# Side-chain changes in a minibinder against Culicoides fatty acid-binding protein

The target is muscle fatty acid-binding protein from Culicoides.

Target sequence: MAVWEGKKYKLSDSSNFEEYMKELGVGFLTRKVGNSTYPTVELVKNDDGSFTLNTLSTFKNTSIKFKPGEEFDEETVDGRKVKSVCTFEGENKLVHDQKGDKPTQIVREFKEDEMTAVMTVNNVVCTRTYKLAA

Starting binder sequence: SLEDLIESLENILKILRVLLKAIKGEPLSSKDAIEFFNAASILIEKHPELKNIIERFKEFIRKKIAEEEAAQ

Predicted structure:
């Protein structure tokens, strides 16, 4: 079983998230809420070989279901409707590409006690660190 | 407990004040939005039976925020 199965990771640290949201064109009020929000992330392997990535927060919940390497439709948390692809590098590194006019990449590396999300749009890099939640 | 009831009523009032402001078309401040979502989260955790209603309120406020930002 992969290290992330059955675990939930809650945001504990964030670097450069304001600039990441600005680059995406996220409005001022939404950025202020975003900076005060501490999401919980869970990755689930489904019986049919697909995966579900859940992101739960006080502001908005999202859930995406994907098969590695297969393109799917996604509405991002900031409201973009894009084609996306998720792939794995090994068992524990999830590479999530959100296509469209402002392509973004979110690389999530899962470890036993933490998960690190490195989020990139254009030349802006945001790092968000999540700790294992009970 | 009476303390739990008072806390719940305070969070309900926070939600209602922001909802009323949005319904009247008044601009929301960042403090309004943050307070709303925090109060909503507390209420959902303490009163799971209110989750569906409060999630509808959250969607309404998210839509109002998006409309205000798009009008800029």
């Amino acid at each position: 079983m992969a290290v992330w199965e059955g675990k939930k990771y809650k945001l504990s640290d964030s670097s450069n998230f304001e600039e990441y949201m600005k680059e995406l064109g996220v409005g001022f009020l939404t950025r202020k809420v975003g900076n005060s929000t501490y999401p919980t992330v869970e990755l689930v392997k489904n019986d049919d070989g697909s995966f579900t990535l859940n992101t739960l927060s006080t502001f908005k919940n999202t859930s995406i279901k994907f098969k590695p390497g297969e393109e799917f439709d996604e509405e991002t948390v900031d409201g973009r409707k894009v084609k996306s692809v998720c792939t794995f590098e090994g068992e524990n590194k999830l590479v999530h590409d959100q296509k469209g006019d402002k392509p973004t990449q979110i690389v999530r590396e899962f470890k036993e006690d933490e998960m690190t999300a490195v989020m990139t749009v254009n030349n802006v890099v945001c790092t968000r660190t999540y700790k294992l939640a009970a | 407990s009476l303390e739990d009831l008072i806390e719940s009523l305070e969070n309900i009032l926070k939600i209602l004040r922001v909802l009323l402001k949005a319904i009247k078309g008044e601009p929301l401040s960042s403090k309004d939005a943050i307070e709303f979502f925090n109060a909503a989260s507390i209420l959902i955790e303490k009163h799971p039976e209110l989750k569906n209603i409060i999630e509808r309120f959250k969607e309404f406020i998210r839509k109002k925020i998006a409309e205000e930002e798009a009008a800029q």

All structures and outcomes here come from computational prediction, and none has been tested experimentally.

## The middle of binder helix 2

The first mutant is F37M, at a helix 2 residue that packs against target loop residues T58 and F59. Predicted affinity falls sharply. M37 reaches the same partners, but binder A33 loses target L29. A flexible methionine probably fills this spot less well than a flat, rigid ring.

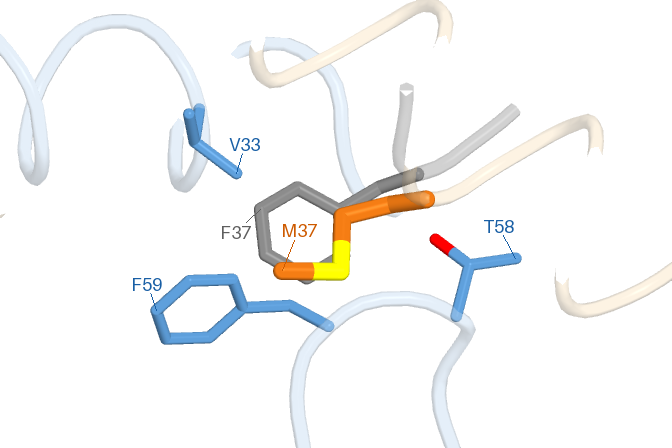
F37M beside target V33, T58 and F59, with the old side chain gray, the new one orange and target residues blue. Each close-up shows one of several predicted models, with close polar atoms joined by dashes; only those that persist from model to model count as bonds in the text.

Back on the starting design, I34V shortens a side chain resting on target helix residues V33 and S36. This is predicted to boost binding, and it becomes the baseline. V34 also reaches target K32. Binder A33 loses L29, but F37 gains a backbone hydrogen bond to target T58, and binder K58 packs on T58. The smaller group may let the helix settle closer.

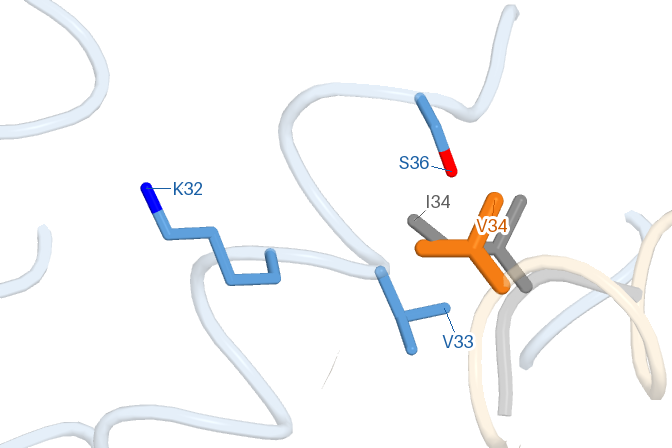
I34V with target K32, V33 and S36.

Next come V34S, A40L, I65A and E68D. V34 touches target K32, V33 and S36, and I65 packs on target L29, while A40 and E68 only graze target T58 and L29, respectively. The predicted effect is strongly negative, with no reliable binding pose. Losing hydrophobic surface at 34 and 65 is a plausible cause, though no change is isolated.

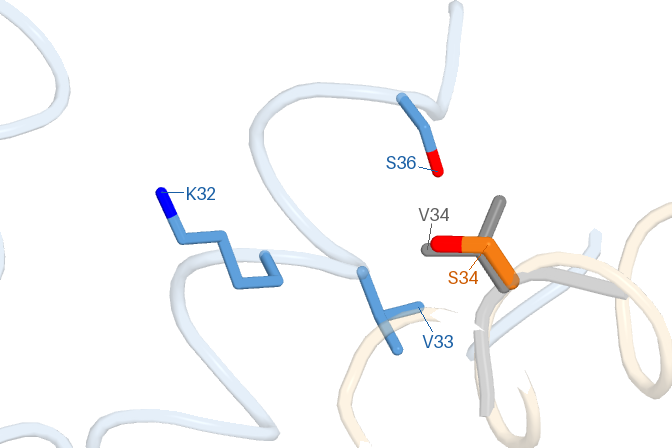
V34S overlaid on the earlier design's pose, with target K32, V33 and S36.

## The start of the target helix

N38Q and E69D are made together. N38 skims target S36, while E69, on binder helix 3, packs on target G27 and hydrogen-bonds to T30 and the backbone of L29 and T30. Predicted affinity rises, and both changes are kept. Q38 remains marginal. D69 retains those bonds, adds one to the target F28 backbone and packs on L29, as binder E68 now does too. A short carboxylate suits the exposed backbone NH groups at a helix's start, making E69D the likelier contributor.

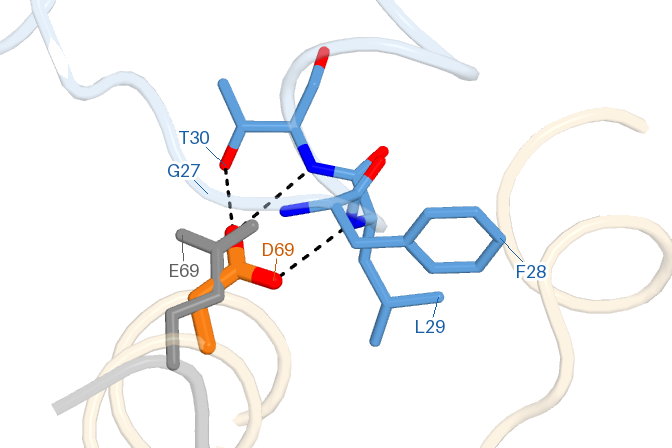
E69D with target G27, F28, L29 and T30.

I6E alters a helix 1 residue with no lasting target contact, and S30A alters one lying against target F28 and K32. Predicted binding is essentially unchanged, so the baseline stays. E6 makes no stable contact and A30 keeps both partners, suggesting that the serine hydroxyl is dispensable.

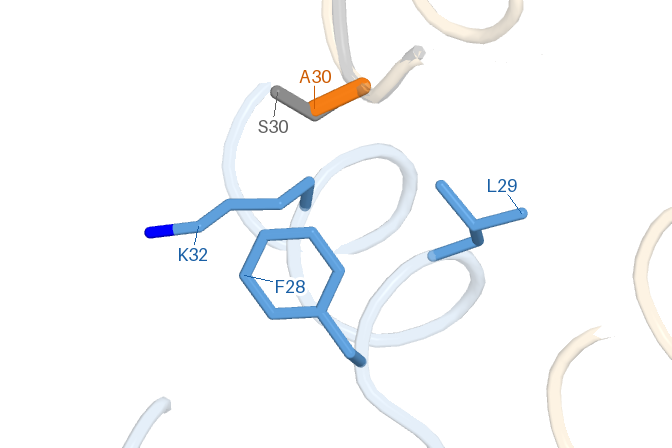
S30A with target F28, L29 and K32.

## Along helix 2 and the end of helix 3

This mutant combines L28Q, F37W, Q38E and A40V. F37 packs on target V33, T58 and F59 and makes a backbone hydrogen bond to T58; the others only brush target L29, S36 and T58, respectively. The set is predicted to diminish binding greatly. W37 keeps the packing but loses the hydrogen bond, and E38 drifts out of steady contact. The larger ring may displace the backbone, although the other changes could contribute.

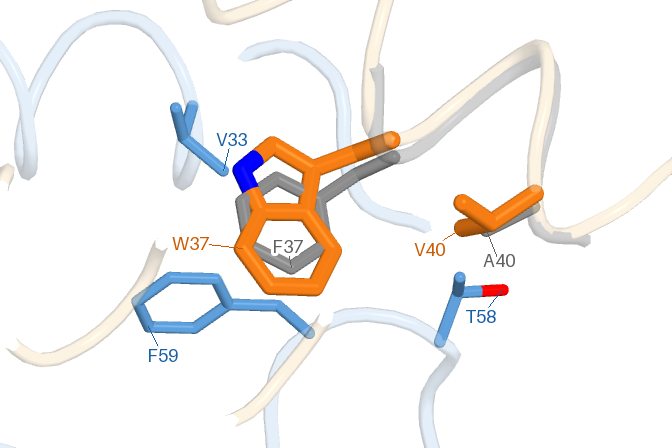
F37W and A40V with target V33, T58 and F59.

D69Y replaces the aspartate that packs on target G27 and L29 and hydrogen-bonds along F28 to T30. Predicted affinity falls steeply. Y69 touches only G27, and those hydrogen bonds disappear. Binder V34 regains target V33, but S30 loses target F28 and F37 loses its bond to T58. Tyrosine apparently cannot cap the target helix as the carboxylate does.

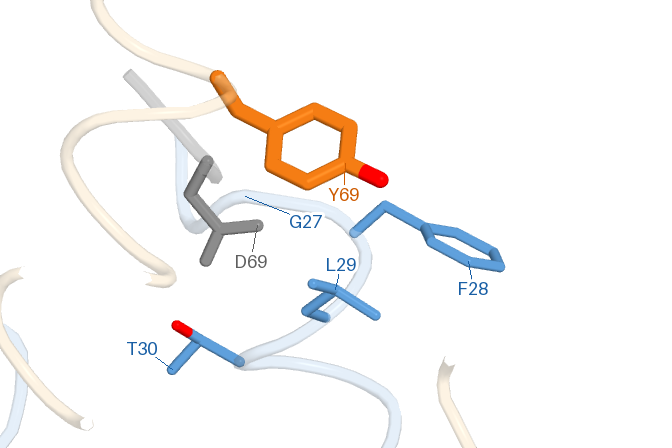
D69Y with target G27, F28, L29 and T30.

S30H puts a ring where serine meets target F28 and K32. Here the predicted effect is negative. H30 holds K32 but loses F28. Given the tolerance for alanine, this site probably prefers something small.

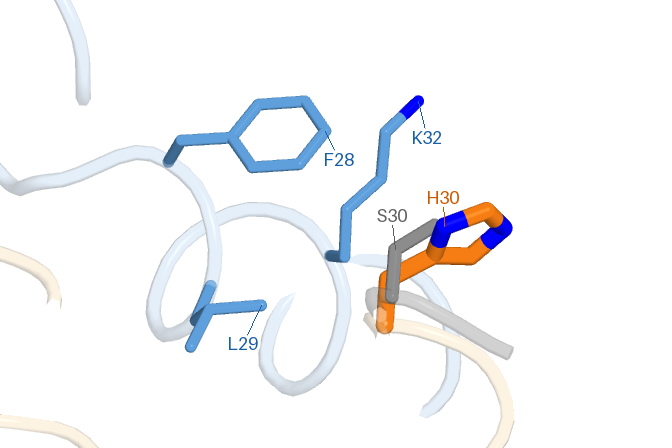
S30H with target F28, L29 and K32.

## The target loop around T58 and F59

R62H and E68R both lie on helix 3. R62 packs on target F59 and K60 and hydrogen-bonds to the F59 backbone, while E68 rests on target L29. The pair is predicted to diminish binding. Both new residues keep these contacts, though binder F37 stops packing on target T58. The contacts do not reveal which change is responsible.

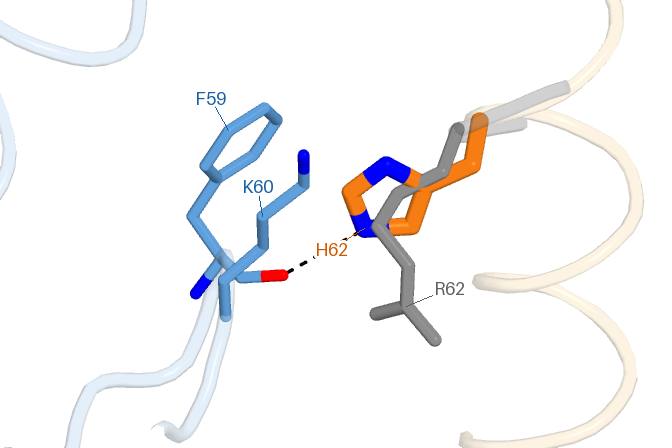
R62H with target F59 and K60.

A33R enlarges a residue that just grazes target V33, and F37N replaces the ring against target V33, T58 and F59. Predicted affinity falls drastically, and no dependable pose emerges. Asparagine likely serves this hydrophobic patch poorly, and arginine may crowd it.

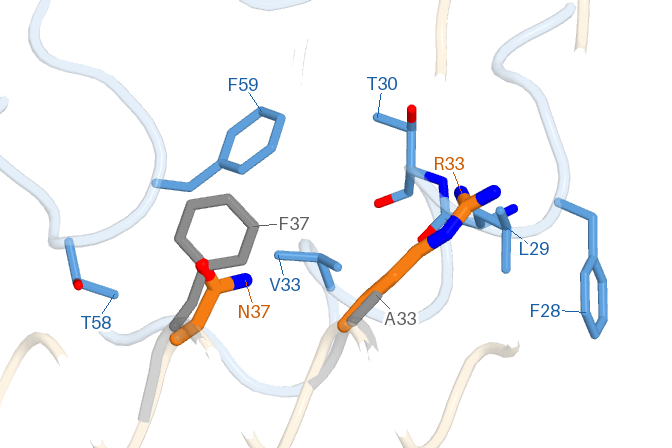
F37N and A33R overlaid on the earlier design's pose, with target F28, L29, T30, V33, T58 and F59.

S30E, V34S, F37L and R62M span much of the interface. On the target, S30 touches F28 and K32, V34 touches K32 and S36, F37 covers V33, T58 and F59, and R62 engages F59 and K60. The predicted effect is again heavily negative, leaving the pose uncertain. Losing both the ring and the arginine may weaken the hold on the loop, but the causes cannot be separated.

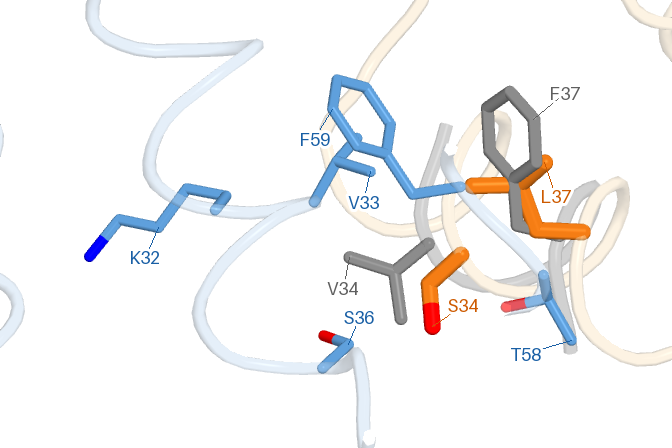
F37L and V34S with target K32, V33, S36, T58 and F59.

The next changes are E3K, S29T, S41G and E55A. S41 packs on target T58, S29 barely reaches target L29, and E3 and E55 have no stable target contacts. Together they are predicted to boost binding, and all enter the baseline. G41 now makes a backbone hydrogen bond to T58, while the other positions stay peripheral. Removing the side chain may let the loop approach, though S41G is never tested alone.

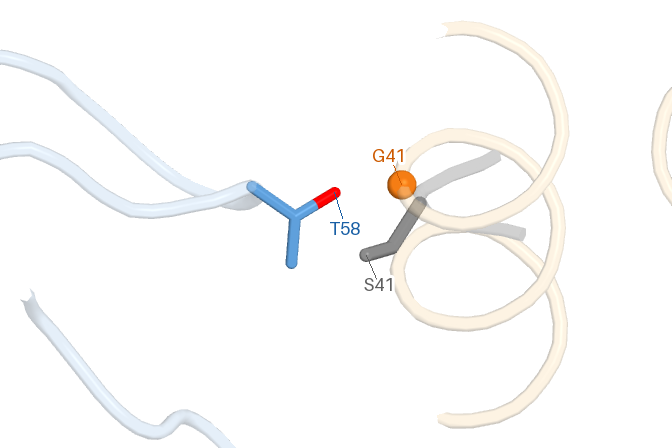
S41G with target T58.

## Helix 3 and the contacts around target F28 and L29

R62E, E68M, D69E and Q72R arrive together. R62 packs on and hydrogen-bonds to target F59, E68 touches target L29, D69 caps the target helix, and Q72 skims target F28. Predicted affinity falls a long way. E62 barely reaches the loop, E69 loses the F28 bond and L29 packing, M68 keeps L29, and R72 has no steady contact. Binder F37 and G41 lose their bonds to target T58, although binder K58 gains one to F59. Both ends of the interface seem to loosen.

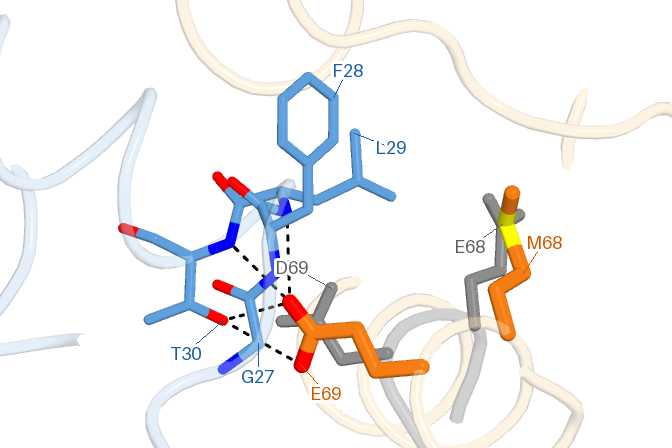
D69E and E68M with target G27, F28, L29 and T30.

With I15V, S30A, A39S and E68Q, the residues at the interface are S30, against target F28 and K32, and E68, against target L29; I15 and A39 lack steady contacts. Predicted affinity holds level, and the baseline is retained. A30 and Q68 keep the same partners, so the charge at 68 looks unnecessary.

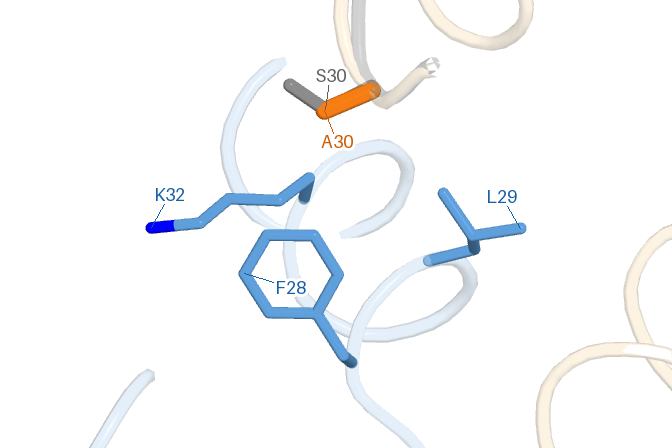
S30A with target F28, L29 and K32.

S30V, R62Q, D69W and Q72F alter the contacts with target F28 and K32, the bond to F59, the helix cap and a glancing touch on F28, respectively. This is predicted to diminish binding severely, and no trustworthy pose results. Losing the aspartate cap is a reasonable suspect given D69Y, but the other changes may matter too.

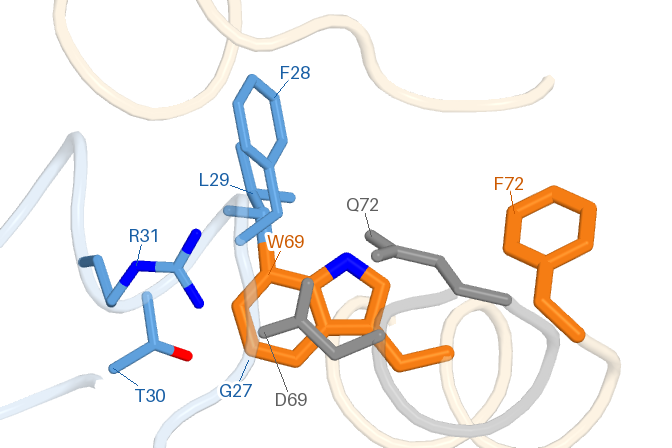
D69W and Q72F with target G27, F28, L29, T30 and R31.

I65L moves the branch point of a side chain packed on target L29. Predicted affinity falls. L65 still touches L29, but binder E68 no longer does, suggesting that shape matters here as well as hydrophobicity.

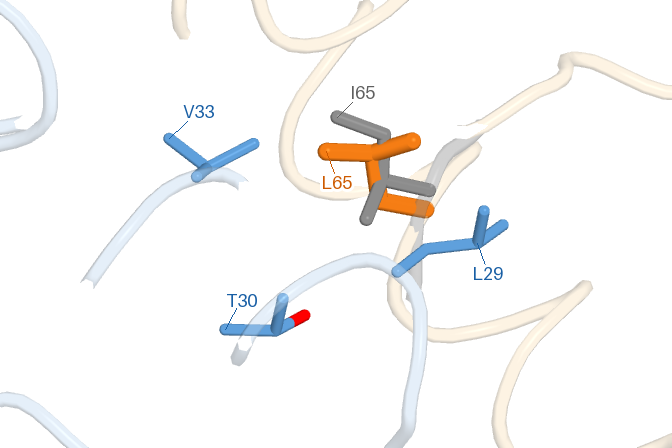
I65L with target L29, T30 and V33.

## What this target wants

The best design carries E3K, S29T, I34V, N38Q, S41G, E55A and E69D. Its interface is modelled with confidence, and its predicted binding is far better than the starting design's.

Final binder sequence: SLKDLIESLENILKILRVLLKAIKGEPLTSKDAVEFFQAAGILIEKHPELKNIIARFKEFIRKKIAEEDAAQ

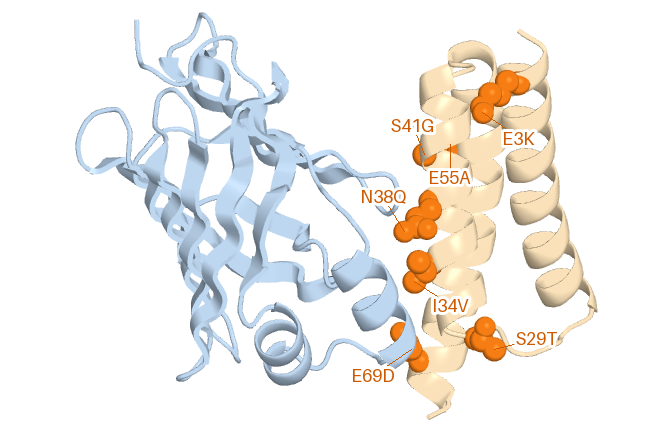
The final complex, with the target pale blue, the binder pale orange and side chains that differ from the start as orange spheres.

At the start of the target helix, the predictions favor a short carboxylate, D69, bonding to F28 through T30, with I65 packed on target L29. Along that helix, they favor compact binder residues: serine or alanine at 30, and valine over isoleucine at 34.

At the target loop, they favor F37 against T58 and F59, supported by hydrogen bonds from binder K58 and R62 to the loop's backbone. Glycine at 41 fits the same pattern, although the evidence for G41 and R62 comes only from combined changes.

The predictions argue against methionine at 37, histidine at 30, leucine at 65 and tyrosine at 69. Every mutant that replaces F37, R62 or D69, or puts serine at 34, has lower predicted affinity, so those combinations are best avoided too.